Designing a minibinder for an SH3 domain-containing protein from Chitinimonas

The surface this binder covers is made of strands and adjoining loops, where nonpolar side chains lie among histidines and charged residues. The target is an SH3 domain-containing protein from Chitinimonas, and the binder is a 93-residue miniprotein. Every structure and binding outcome described here is computed, not measured.

Target sequence: MRLALFSKGIAAGLLGLAAISATALEFRSVAEHGAVFYDTPSAQAKRLFVASKGLPVEVLVDNKDWLRVRDQSGALAWVEKKTLSAKRTVVVAQSKAEVRSAADIKASLLFTAEKAVLFDLLETGKTGWVKVRHRDGAMGYIRIEEVWGI

Starting binder sequence: SEEEREERRRRLEELARRFFEERGLEADGEAVEEDGFLRYRFRDPAADDDDDDDDNYVTVRFPNVYGPDRPPDDDDEEEDFEEFLKSAYDKLQ

Backbone model:
């Protein structure tokens, strides 16, 4: 009898904590050129800006046909879910990112990329590194702290 | 380089201004670069001031960068920008 009270209280607390701790960052990208971002979740709302293909956004709220998202500056907007893709991308967040031949600071430097350069995200899981591909076909490894969208 | 970024900004600004002005929108100020993105605002001069002030402005955001820092002379980037402008304009209709 008293065990049920323990488990109920623990379950309530654990559910609250689990819900918080279960929040992984969710990212999507603009599927095609011309995605419109709004101040409220309505097609009649104020249009904040129009974005280019591949822009990464962090999903904060999923409201059926609308997502509330955050960009790399922390600015908030609403966007129609159908204008986003599950395809993952990142942008260079530092003034420059070094792209290397392997997930190792001593690996050959292949090229550098300026802030806001967009990459497809190919691989995660190597500690501190991500594998990326530019639309021109160039590929390599970037330190995770040099990009945004993960 | 700084000089290359400024030249690119001016080229993209001129392309966008020409594109939208030919289609009846007016630039509202100059393009600015924010966090590596070109931000440029346009409005419809025929729209009603009172109700349409917020609805008549369009801000476009497009990366103001070349690709990876290698021989970047790639006409594909300007073609991509023109495709973006077309898509943005179509959404404003």
């Amino acid at each position: 009898m008293r065990l049920a009270l323990f488990s109920k209280g623990i379950a309530a607390g654990l559910l609250g904590l689990a819900a918080i701790s279960a929040t992984a960052l969710e990212f999507r990208s603009v599927a095609e050129h011309g995605a419109v971002f709004y101040d409220t979740p309505s097609a009649q709302a104020k249009r904040l800006f129009v974005a280019s293909k591949g822009l990464p956004v962090e999903v904060l709220v999923d409201n059926k046909d609308w997502l509330r998202v955050r960009d790399q500056s922390g600015a908030l907007a609403w966007v129609e879910k159908k204008t986003l893709s599950a395809k993952r991308t990142v942008v260079v967040a530092q003034s420059k990112a070094e792209v290397r031949s392997a997930a190792d600071i001593k690996a050959s430097l292949l090229f550098t990329a300026e802030k806001a350069v967009l990459f497809d995200l190919l691989e995660t899981g190597k500690t501190g590194w991500v594998k990326v591909r530019h639309r021109d076909g160039a590929m390599g490894y970037i330190r995770i702290e040099e990009v945004w969208g993960i | 380089s700084e000089e290359e970024r400024e030249e690119r900004r001016r080229r993209l600004e001129e392309l966008a201004r020409r594109f939208f002005e030919e289609r009846g929108l007016e630039a509202d100020g100059e393009a600015v670069e924010e966090d590596g993105f070109l931000r440029y605002r346009f409005r419809d001069p025929a729209a009603d001031d009172d109700d349409d002030d917020d609805d008549n402005y369009v801000t476009v955001r497009f990366p103001n960068v070349y690709g990876p820092d290698r021989p970047p002379d790639d006409d594909d980037e300007e073609e991509d920008f023109e495709e973006f402008l077309k898509s943005a304009y179509d959404k404003l209709q």

Each variant mutates the best design so far, initially the starting binder, and is compared with it. Mutations are carried forward only where stated.

1. What does V65I + S87Q do? Result: The variant is a poorer predicted binder. The binder's loop residue Val65 rests against target Ala116 and Val117, whereas the larger isoleucine finds no stable contact. Helix position 87 touches target His33 either way, so the loop change is the likelier cause.

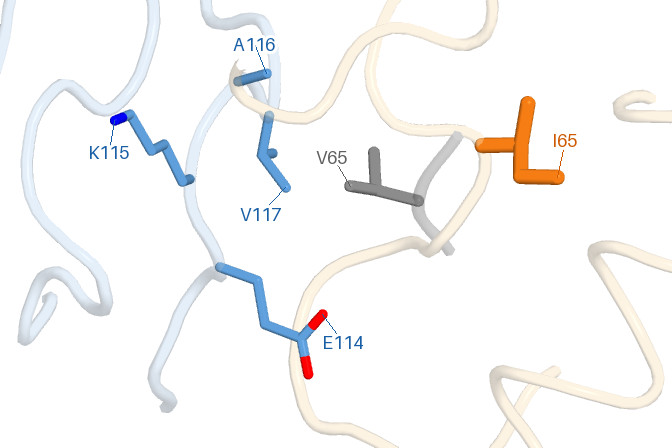
V65I near target Lys115, Ala116 and Val117, with the old side chain gray, the new one orange and target residues blue. Throughout, dashed lines are the polar contacts of just the one model drawn; the text follows the consensus of the predictions, so the two can differ.

2. How does V58M + P68S fare? Result: The modelled interface improves, and both mutations are carried forward. Replacing the loop proline with serine turns packing against target His134 into a hydrogen bond, keeps Phe111 and adds Ala113. Strand position 58 loses its faint contact with target Val50, making the serine the more plausible contributor.

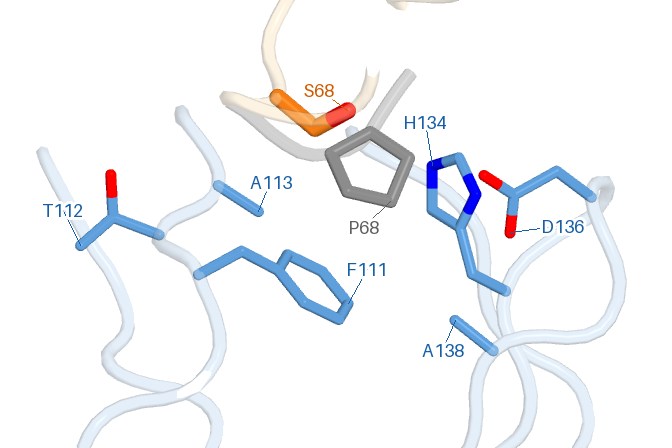
P68S near target Phe111, Ala113 and His134.

3. What follows from V60F + E77W? Result: The pair is expected to hurt. The binder's helix residue Glu77 forms a salt bridge with target Arg135, which uncharged tryptophan only grazes. Strand position 60 stays marginal to target Val50, so neither aromatic ring gains useful packing.

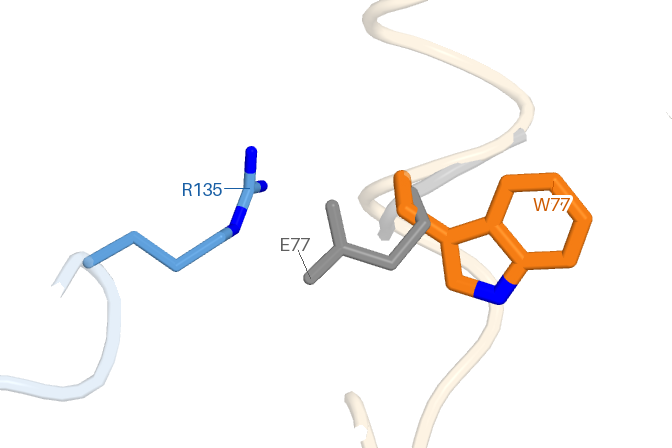
E77W near target Arg135.

4. How does R61V + Y66Q compare? Result: It is predicted to boost binding, and both mutations are kept. At strand position 61, valine gives up a salt bridge to target Asp71 and a backbone bond to Ser52, but still packs against Phe49 and pairs with the Val50 backbone. Loop position 66 has no lasting target contact either way. Valine's preference for strands may help, as the contacts alone do not explain the gain.

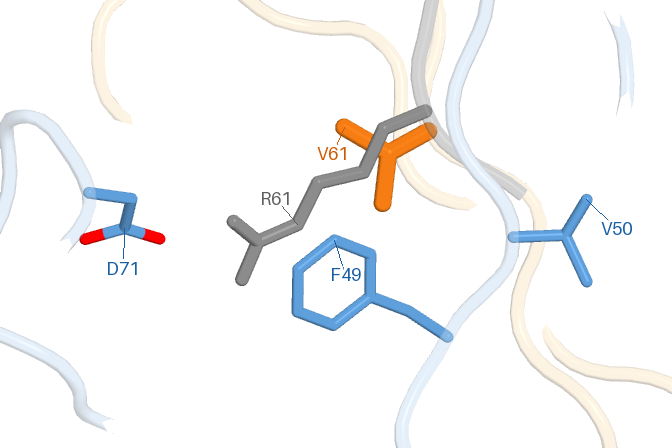
R61V near target Phe49, Val50 and Asp71.

5. What happens with N64I + F84Q? Result: The modelled interface deteriorates sharply, and no reliable bound arrangement emerges. The binder's loop residue Asn64 hydrogen-bonds to target Glu114, Lys115 and Ala116, while its helix residue Phe84 covers target His33, Val50, Ala51 and Ser52. Either substitution could be responsible.

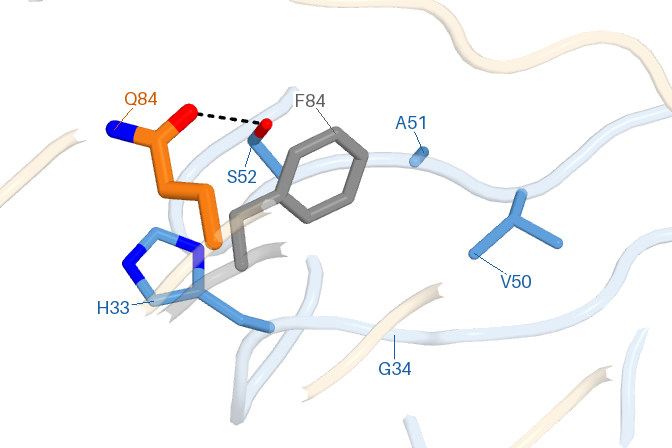
F84Q near target His33, Val50, Ala51 and Ser52.

6. What is the effect of D80Q + E83Q? Result: It is predicted to be neutral. At helix position 80, glutamine trades a hydrogen bond to target His33 and a salt bridge to Arg135 for simple packing against that arginine. Position 83 slips away from target His33. Neither negative charge appears essential.

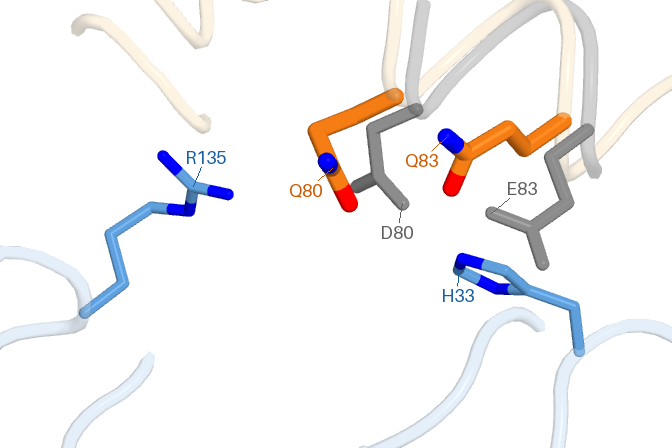
D80Q + E83Q near target His33 and Arg135.

7. Where does N64I + L92E lead? Result: Predicted binding is about the same. The binder's Ile64 loses the asparagine's contacts, while Glu92, at the helix end, turns a faint contact with target Arg47 into a salt bridge. These effects may offset each other, but tolerance of N64I here points to F84Q as the main problem in variant 5.

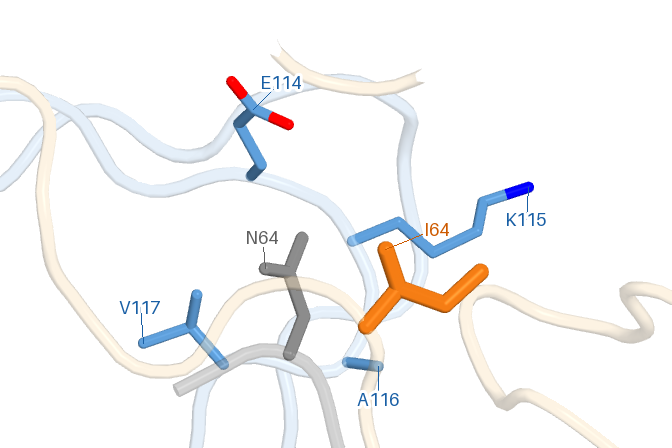
N64I near target Glu114, Lys115, Ala116 and Val117.

8. What comes of D80S + F84K? Result: This is a far poorer predicted binder, with no dependable placement on the target. Serine removes the charge facing target Arg135, a loss tolerated in variant 6. Lysine puts a charge where the ring covers target Val50 and Ala51, which is probably the greater cost.

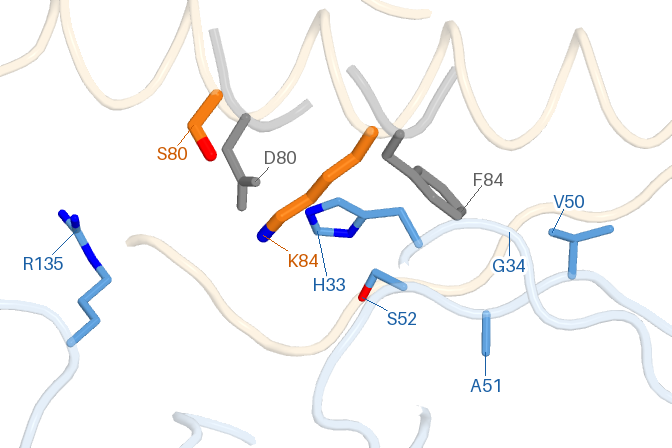
D80S + F84K near target His33, Val50, Ala51 and Arg135.

9. How does R70M + F84L perform? Result: The modelled interface holds level. The binder's Leu84 loses target His33 and Ser52 but still covers Val50 and Ala51, suggesting that nonpolar character matters more here than a ring. At loop position 70, methionine drops the salt bridge to target Asp136 and lies against Phe111, Thr112, Ala113 and His134.

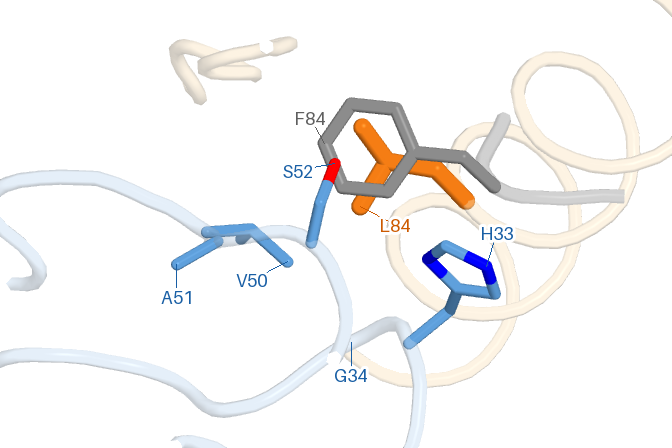
F84L near target His33, Val50, Ala51 and Ser52.

10. What does S68H + L92D bring? Result: It is predicted to diminish binding. The binder's His68 extends the serine's contact with target Ala113 to Phe111 and His134, and its Asp92 gains a salt bridge to target Arg47. These added contacts do not explain the decline, though aspartate is generally a poor helix former.

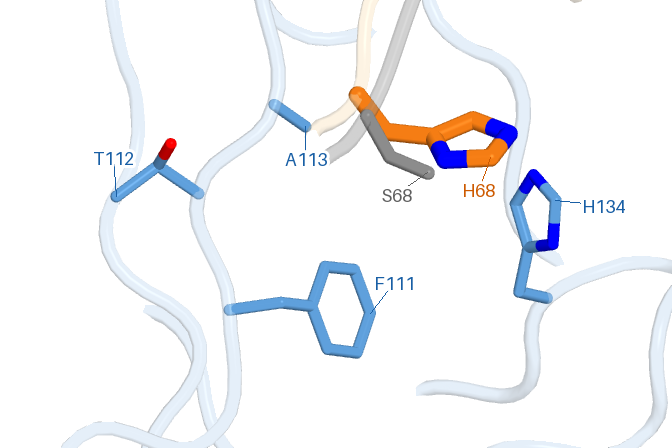
S68H near target Phe111, Ala113 and His134.

11. What about R70Q + L92V? Result: Little change in binding is expected. The binder's Gln70 loses the arginine's packing against target Phe111 and Ala138 and its salt bridge to Asp136, while the binder's Val92 settles against target Arg47. As in variant 9, that salt bridge seems dispensable.

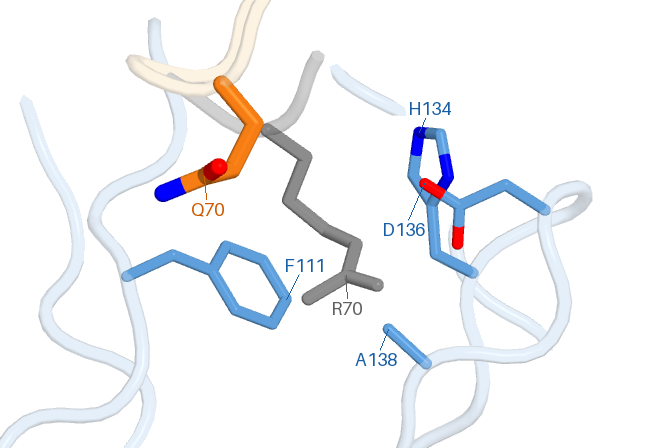
R70Q near target Phe111, Asp136 and Ala138.

12. What does F62W + L92T do? Result: The pair is predicted to be beneficial and is carried forward. The larger ring at strand position 62 keeps target Ser52 and also reaches His33. The binder's Thr92 packs against target Arg47 and forms a hydrogen bond with it involving the backbone. Binder residues Ser87 and Lys91 also gain bonds to the target's His33 backbone. Either mutation, or both, may drive the gain.

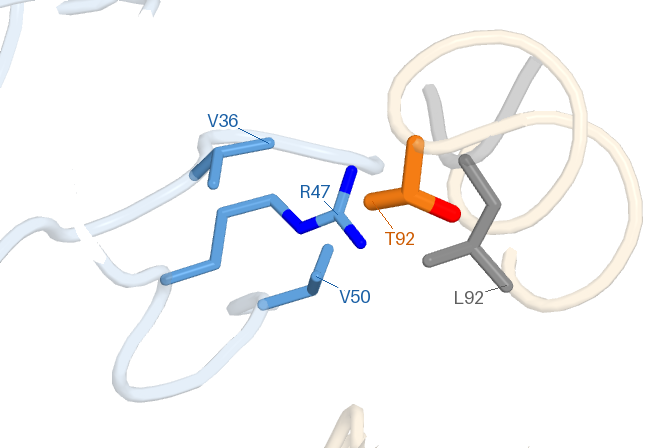
L92T near target Val36, Arg47 and Val50.

13. How does V65W + D80E compare? Result: The predicted effect is neutral. At position 65, now beside target Arg135, tryptophan adds contact with target Leu118. The binder's Glu80 preserves the aspartate's bonds to target His33 and Arg135, as suits a similar acidic group.

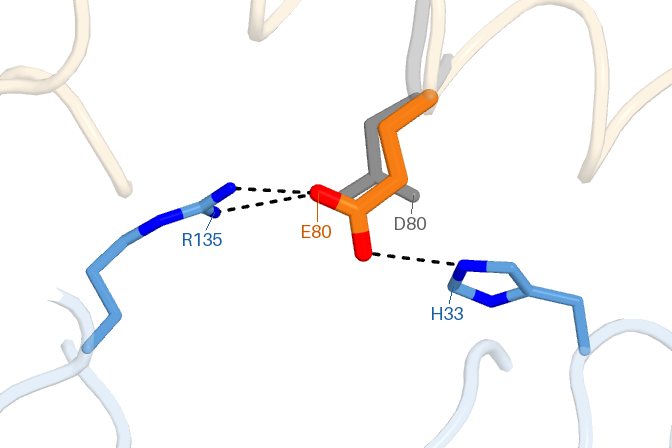
D80E near target His33 and Arg135.

14. What follows from R5W + P72M? Result: The modelled interface neither improves nor deteriorates. Tryptophan in the binder's first helix abandons the salt bridge to target Glu114, while methionine at loop position 72 leans on target Arg135 as proline does. That bridge apparently contributes little.

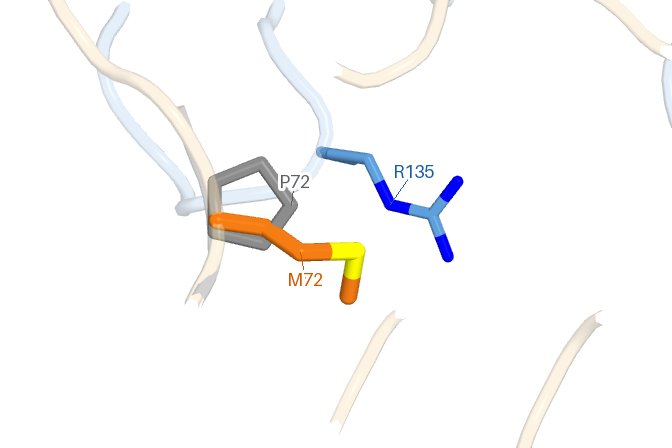
P72M near target Arg135.

15. How does N64R + G67M fare? Result: It is a comparable predicted binder. The binder's Arg64 keeps the bonds to the target backbone and adds a salt bridge to target Glu114. Methionine at loop position 67 loses glycine's backbone bond to that glutamate but reaches target Phe111, Ala113, Val117, Phe119 and His134. Neighbouring binder residues Ser68 and Asp69 lose hydrogen bonds, perhaps cancelling the gains.

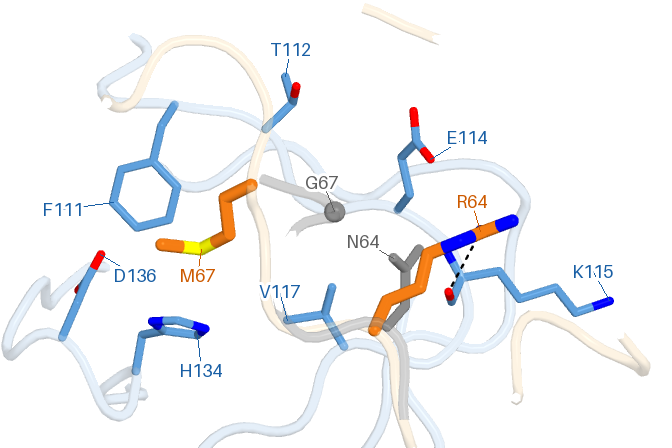
N64R + G67M near target Phe111, Glu114, Val117 and His134.

16. What happens with D55Y + D80Y? Result: The modelled interface deteriorates. Tyrosine at loop position 55 firms up a faint contact with target Lys46, while at 80 it replaces the bonds to target His33 and Arg135 with packing. Glutamine loses those bonds without penalty in variant 6, so the ring's bulk or the change at 55 may be responsible.

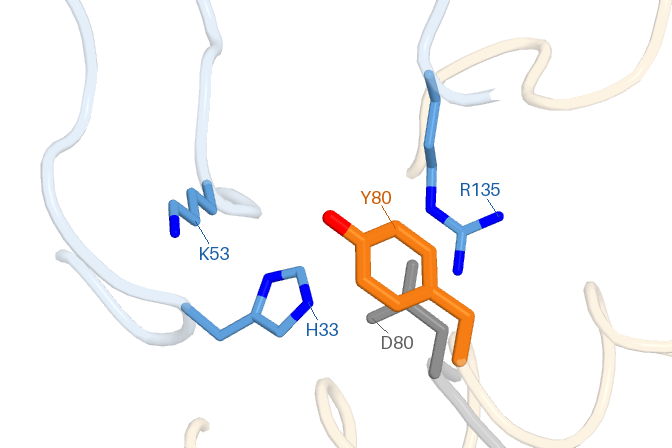
D80Y near target His33, Lys53 and Arg135.

17. What is the effect of D80E + E83D? Result: It is expected neither to help nor to hurt. The binder's Glu80 again holds target His33 and Arg135. Its shorter Asp83 loses a contact with that histidine that is already marginal.

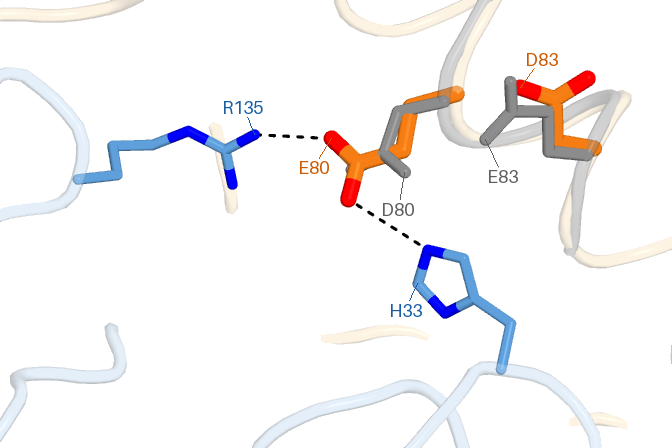
D80E + E83D near target His33 and Arg135.

18. What does R5Q + M58L bring? Result: Predicted binding is essentially unchanged. The binder's Gln5 replaces the salt bridge to target Glu114 with a hydrogen bond, and position 58 still only brushes target Val50. Both positions seem peripheral.

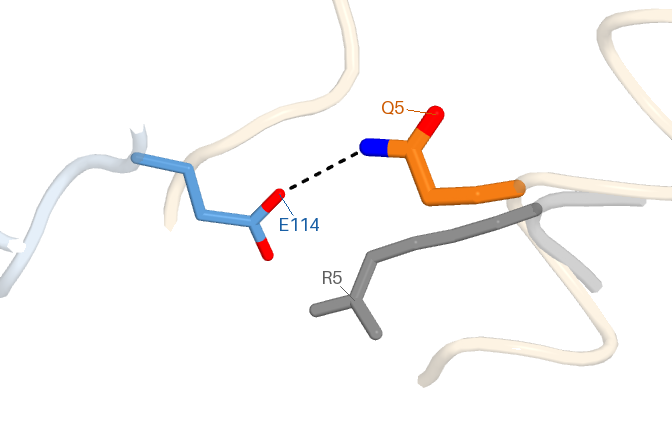
R5Q near target Glu114.

The best design overall is variant 12, which carries V58M + R61V + F62W + Y66Q + P68S + L92T. It is a far better predicted binder than the start, and its interface is modelled with confidence.

Final binder sequence: SEEEREERRRRLEELARRFFEERGLEADGEAVEEDGFLRYRFRDPAADDDDDDDDNYMTVVWPNVQGSDRPPDDDDEEEDFEEFLKSAYDKTQ

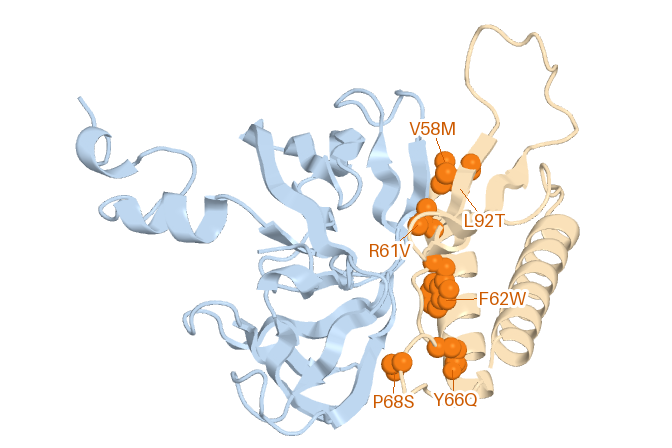
The final complex, with the target pale blue, the binder pale orange and side chains that differ from the start as orange spheres.

What does this target want from a binder? The predictions most clearly favor a nonpolar side chain, phenylalanine or leucine, at binder position 84, over target Val50 and Ala51. Beside it, binder Thr59 and Val61 pair with the target's Val50 backbone and pack against Phe49. The favored design also has tryptophan at 62 reaching target His33, a small polar serine at 68 bonding to target His134, and threonine at 92 against target Arg47, although each arrives with a second mutation. Either acid suits binder position 80, between target His33 and Arg135, and glutamine is tolerated. Salt bridges from binder positions 5, 61 and 70 appear optional.

Above all, the predictions argue against polar or charged residues at binder position 84. More tentatively, they disfavor bulky rings in place of the acids facing target Arg135, and they show that extra contacts alone need not improve predicted binding.